Biochemist: Our target is a helix-turn-helix type 11 domain-containing protein from Ligilactobacillus. Its sequence is: MKAIELTHSEDKVLSVIRATTEPIRSKEIAELTNLSVRQVFKAIENLRHKGIPVVASRNGTTGVKIAKTEEEKEKCIRTLTNQSAKILETSTRLKNADLETWKKRVKVM

The 88-residue minibinder starts as: EPPLSKNGKKVLKALDKLEKLVNKQAPDSKEAINKYNEVRAFGLSVIEEDDFGPDSIAMLVSMAEAIFPGPNPELDKILDEFIDAMPD

Where does it sit?

Structural biologist: On a largely helical surface, where the target's hydrophobic Phe41, Leu80, Ile87 and Leu94 lie among charged Arg38, Arg48 and Lys86. All structures and binding outcomes here are computed, not measured.

Biochemist: Take N37V+E74D+D88G. Of these binder residues, only the terminal Asp88 has a steady partner, target Arg25. Is the mutant better, worse or the same?

Structural biologist: Better, by prediction, so it becomes our baseline, the design to build on and compare against. Gly88 only grazes the target, and Val37 and Asp74 make no lasting contact. Elsewhere, binder Glu49 and Asp51 engage target Arg58, and binder Ile83 gains a backbone hydrogen bond to target Lys27. The benefit may be indirect.

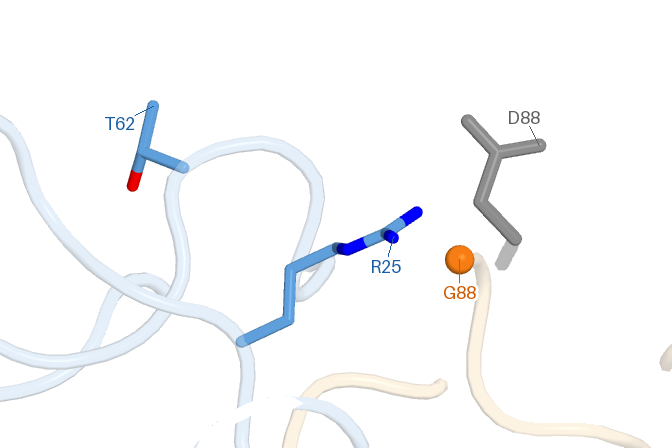
D88G near target Arg25 and Thr62, with the old side chain gray, the new residue orange and the target blue. Only one of the repeated predictions is pictured each time, with dashes for its possible hydrogen bonds; only those that persist from model to model count as bonds in the text.

Biochemist: Binder Asp55 forms a salt bridge with target Arg48 and touches Leu80, while Ile83 meets target Lys27, Val37 and Arg38. Would you expect D55Y+I83L to loosen the hold?

Structural biologist: Yes, the predicted hold loosens greatly, and no reliable arrangement emerges. Losing the salt bridge is a plausible cause.

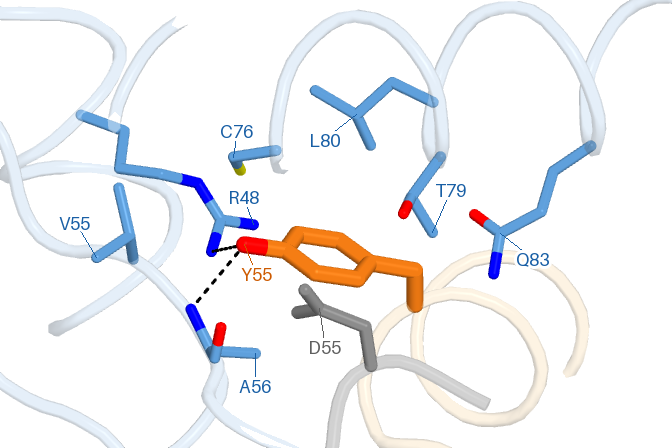
D55Y among target residues including Arg48, Leu80 and Gln83.

Biochemist: Binder Glu38, in helix 2, hydrogen-bonds to target Ser91, and Pro87 skims target Arg25, Asn59 and Gly60. Should we expect improvement from E38I+P87H?

Structural biologist: Yes, improvement is expected, and both join the baseline. Ile38 rests on target Thr90, while His87 has no steady partner. Binder Val61 gains contact with target Phe41, though binder Met86 loses a backbone hydrogen bond. Isoleucine may suit the threonine's methyl group.

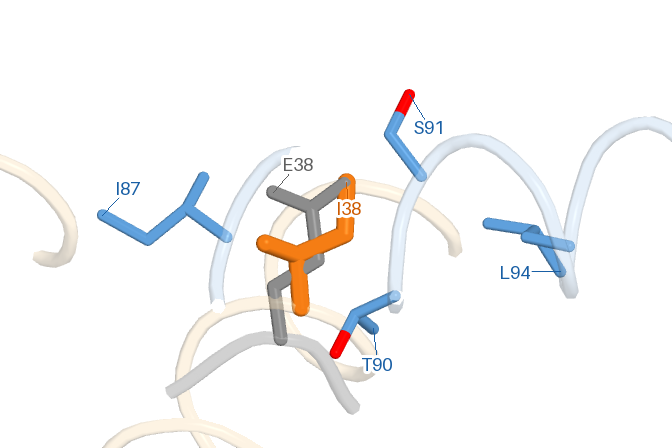
E38I beside target Ile87, Thr90, Ser91 and Leu94.

Biochemist: Is D50E+I57K better, worse or the same? Binder Asp50 has no regular contact, and Ile57 lies against target Phe41.

Structural biologist: Far worse, with no convincing complex predicted. Lysine probably puts a charge where the aromatic ring favors a hydrophobic neighbor.

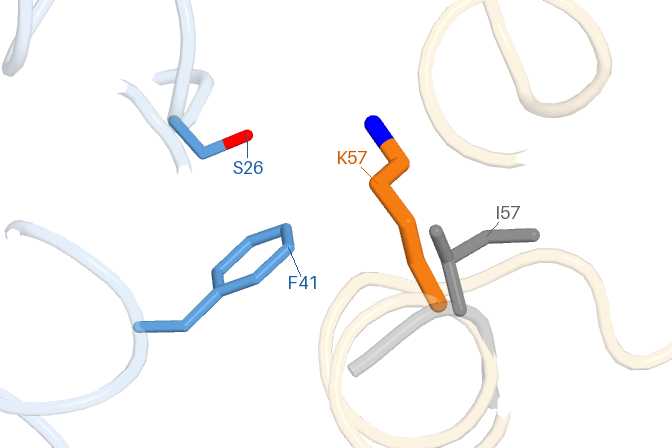
I57K with target Ser26 and Phe41.

Biochemist: Would D55Y+G88M weaken the grip? Binder Asp55 pairs with target Arg48, and Gly88 now shares a backbone hydrogen bond with target Ser26.

Structural biologist: Yes, severely, according to the prediction, which cannot place the binder reliably. Both mutants containing Tyr55 fare alike, which implicates the bulky, uncharged ring without isolating it.

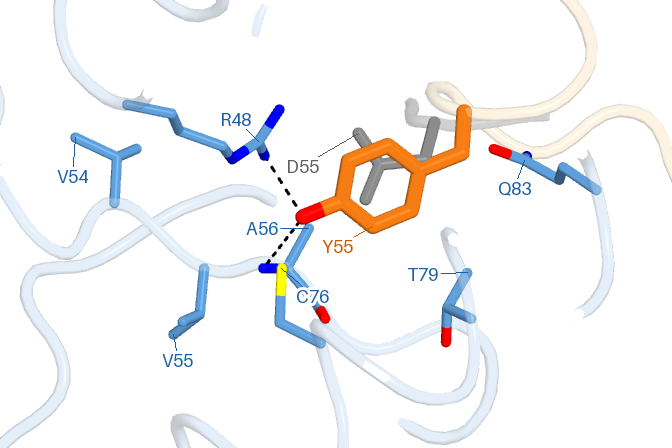
D55Y with target residues including Arg48, Cys76 and Gln83.

Biochemist: If we introduce F52R+E65A+L79V, should the binder improve? Its Phe52 has no steady contact, Glu65 forms a salt bridge with target Arg38, and Leu79 leans on that arginine.

Structural biologist: No, expect a steep decline, with no dependable docking. The smaller side chains probably deprive target Arg38 of both a countercharge and hydrophobic cover.

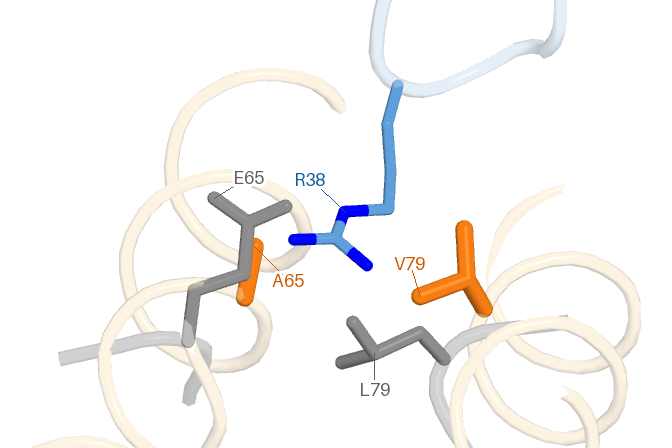
E65A and L79V around target Arg38.

Biochemist: Binder Met59 and Met63, in helix 3, both touch target Ile87. How does M59Q+M63L compare with the baseline?

Structural biologist: It is predicted to be better, and both replacements stay. They keep the contact with target Ile87, while binder Val37 now reaches target Leu94. The helices may settle more snugly, but the contacts don't show which replacement helps.

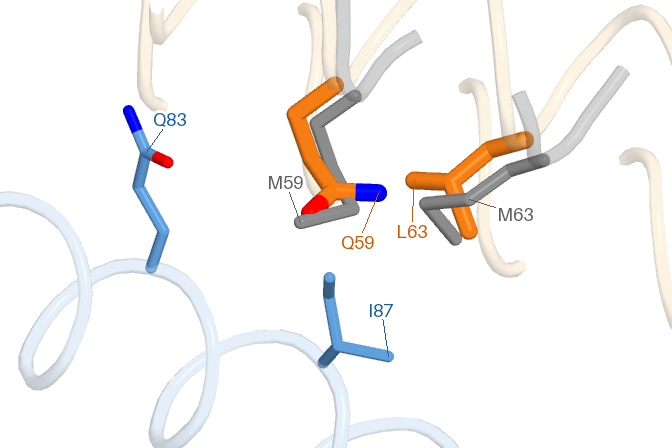
M59Q and M63L beside target Gln83 and Ile87.

Biochemist: Would V37T+I38V+D76M loosen the hold? Binder Val37 touches target Leu94, Ile38 touches target Thr90 and Leu94, and Asp76 pairs with target Arg38.

Structural biologist: Yes, the modelled hold loosens. Thr37 and Val38 both miss target Leu94. Met76 touches target Arg38 without a salt bridge, and binder Glu65 loses its packing there. Either patch could explain the decline.

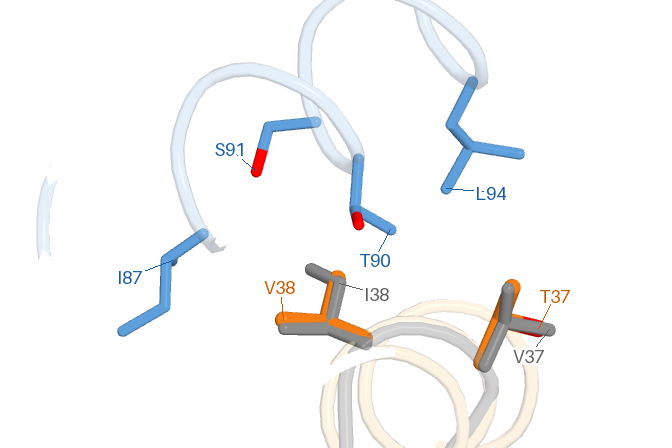
I38V and V37T facing target Ile87, Thr90, Ser91 and Leu94.

Biochemist: Should we expect a gain from V61E+L79E+G88W? Binder Val61 contacts target Arg38 and Phe41, Leu79 contacts that same arginine, and Gly88 bonds to target Ser26.

Structural biologist: No, expect a large decline. Glu61 keeps its neighbors, Glu79 adds a salt bridge to target Arg38, and Trp88 spreads over the region around target Arg58. But the bond to target Ser26 goes, as does packing against target Leu94 and Val64. Crowding acidic groups into hydrophobic positions may cost more than the new contacts repay.

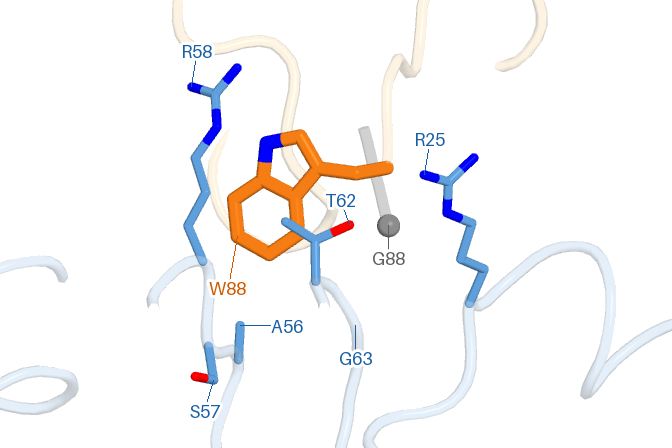
G88W with target residues including Ala56, Arg58 and Thr62.

Biochemist: Binder Asn34 just brushes target Leu94, while Ile38 sits against it and target Thr90. Is N34F+I38L better, worse or the same?

Structural biologist: Worse, as computed. Phe34 gains contact with target Leu94, but Leu38 loses it. Isoleucine's shape may matter beyond its hydrophobicity.

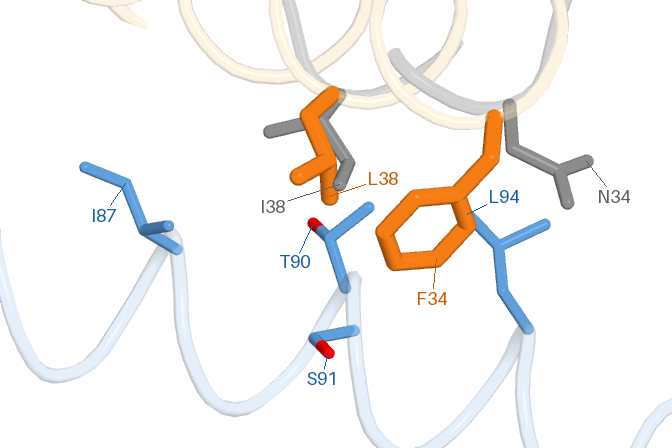
I38L and N34F near target Thr90 and Leu94.

Biochemist: Binder Glu49 and Glu65 pair with target Lys86 and Arg38, respectively. Met86 nestles against target Ser26, Lys27 and Phe41, and Gly88 bonds to that serine. Would E49D+E65R+M86Y+G88K weaken binding?

Structural biologist: Yes, predicted binding falls sharply, leaving the placement uncertain. Arg65 could repel target Arg38, though any of the four replacements might contribute.

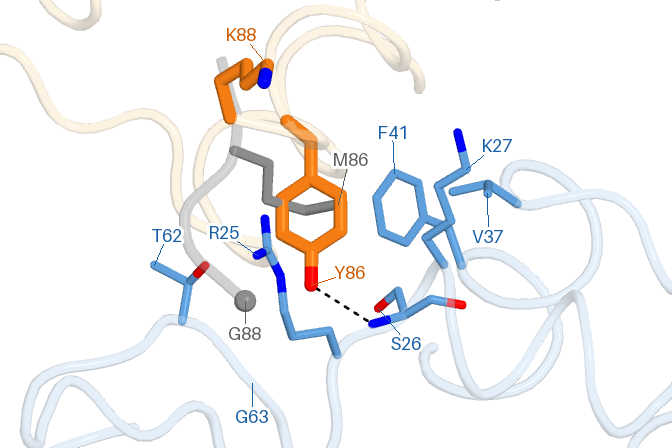
M86Y and G88K near target Ser26, Lys27 and Phe41.

Biochemist: Should D55T+L63P+L79W improve things? Binder Asp55 pairs with target Arg48, Leu63 touches target Ile87, and Leu79 touches target Arg38.

Structural biologist: No, expect a major decline, without a credible bound structure. Threonine cannot keep the salt bridge, and proline probably distorts helix 3.

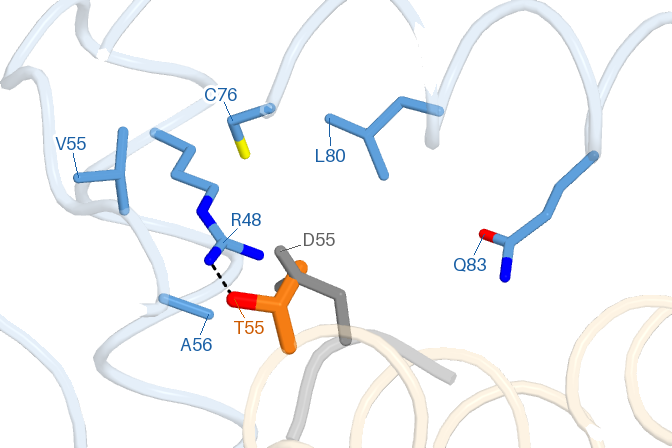
D55T among target residues including Arg48, Leu80 and Gln83.

Biochemist: Binder Ile38 spans target Thr90 and Leu94, and Ala58 sits against target Phe41. Is I38H+A58I better, worse or the same?

Structural biologist: Far worse in the prediction, which finds no trustworthy fit. Histidine may be too polar for its patch, or Ile58 may crowd the target's ring.

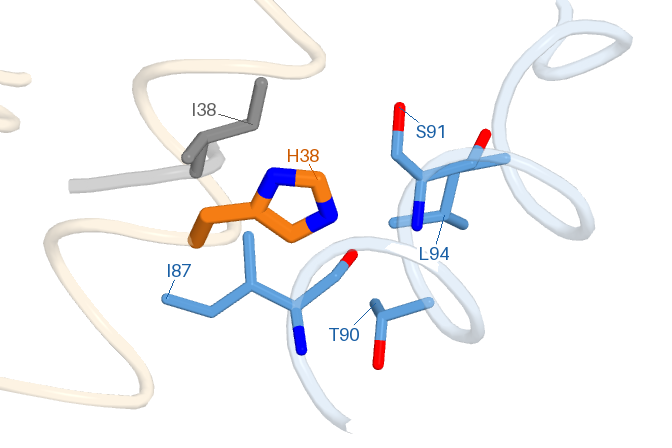
I38H beside target Ile87, Thr90, Ser91 and Leu94.

Biochemist: Would I38Y+S45Q loosen the hold? It changes that same isoleucine and binder Ser45, which touches target Lys86.

Structural biologist: Yes, a much looser hold is predicted. Tyr38 hydrogen-bonds to target Ser91 and Gln45 keeps its partner, but helix 3 loses contacts with target Ala56, Phe41 and Ile87. The larger side chains may shift the binder.

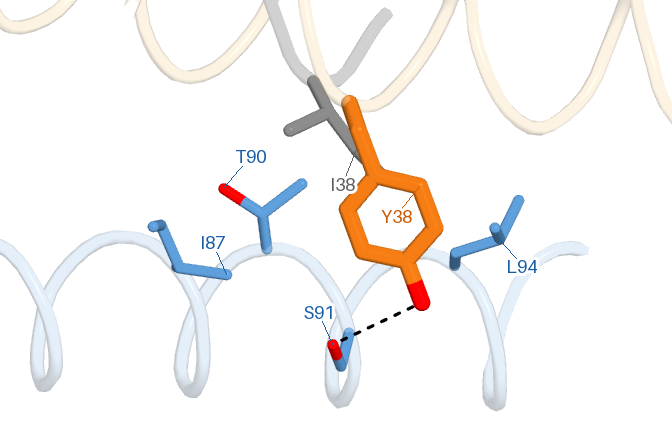
I38Y facing target Ile87, Thr90, Ser91 and Leu94.

Biochemist: Binder Asp51, in a loop, forms a salt bridge with target Arg58, and Leu79 lies along target Arg38. Should we expect D51N+L79P to help?

Structural biologist: No, expect a large drop. Neither new residue holds a contact, and helix 2 loses packing against target Leu94 and Lys86. The missing charge and a proline in helix 4 are both plausible causes.

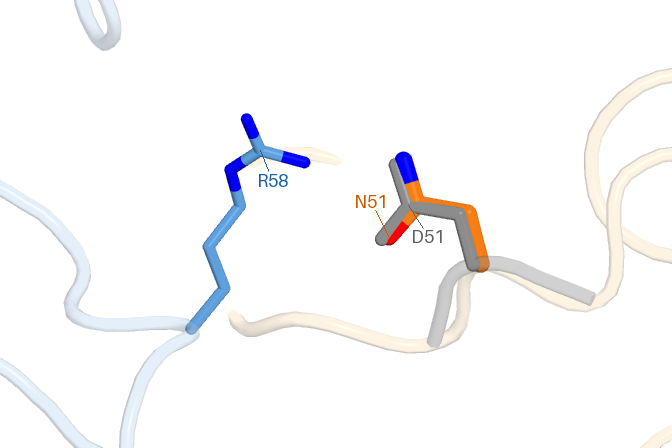
D51N beside target Arg58.

Biochemist: Is Y36A+V39A+S56A+S62K better, worse or the same? Of these binder residues, only Ser56 has a steady contact, a hydrogen bond to target Gln83.

Structural biologist: Better, by prediction, and it becomes the baseline. Lys62 forms a salt bridge with target Glu45. Ala56 hardly meets target Gln83, but binder Asp55 gains a backbone hydrogen bond to it, while binder Val61 loses contact with target Arg38. The new charge pair may explain the gain, though no mutant isolates it.

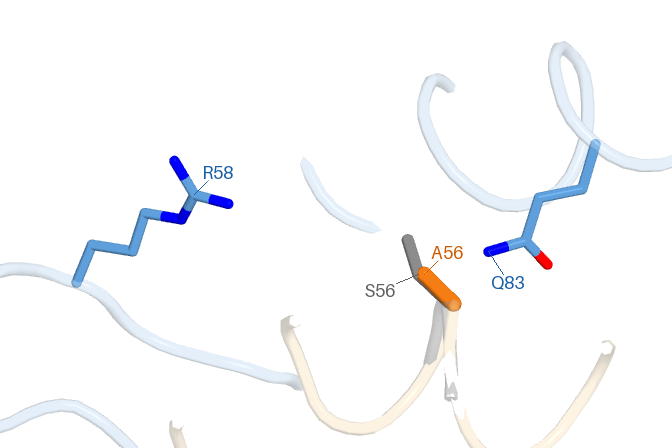
S56A near target Arg58 and Gln83.

Biochemist: Which design is best overall?

Structural biologist: That one, carrying N37V+E74D+D88G, E38I+P87H, M59Q+M63L and Y36A+V39A+S56A+S62K. It is predicted to be far better than the start, with a confidently modelled interface. Its sequence is: EPPLSKNGKKVLKALDKLEKLVNKQAPDSKEAINKAVIARAFGLSVIEEDDFGPDAIAQLVKLAEAIFPGPNPDLDKILDEFIDAMHG

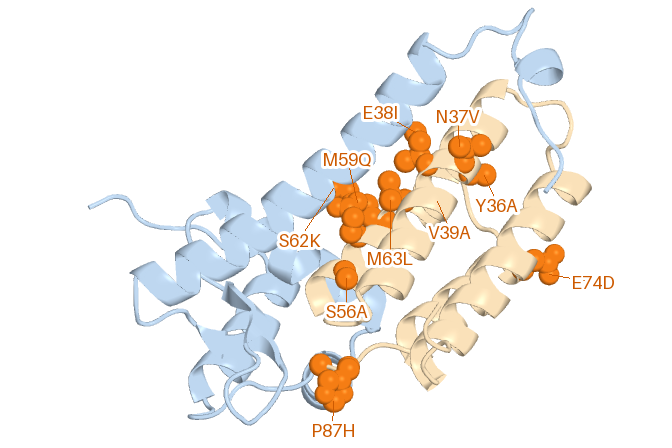
The final complex, with the target pale blue, the binder pale orange and side chains that differ from the start as orange spheres.

Biochemist: So what does this target want from a binder?

Structural biologist: The predictions favor close packing bordered by complementary charges, though grouped replacements leave individual contributions uncertain. Hydrophobic binder residues Ile57, Val61, Ile83 and Met86, along with small Ala58, surround target Phe41. Binder Gln59 and Leu63 cover target Ile87, and Val37 and Ile38 cover target Leu94.

For charge, they favor binder Asp55 against target Arg48, Asp51 against target Arg58, Glu49 against target Lys86, and Lys62 against target Glu45. Target Arg38 takes binder Glu65 and Asp76, with Leu79 alongside, and the binder's terminal Gly88 bonds to the backbone of target Ser26.

They disfavor removing those acids, putting charges beside target Phe41, swapping out binder Ile38, and placing proline within the interface helices.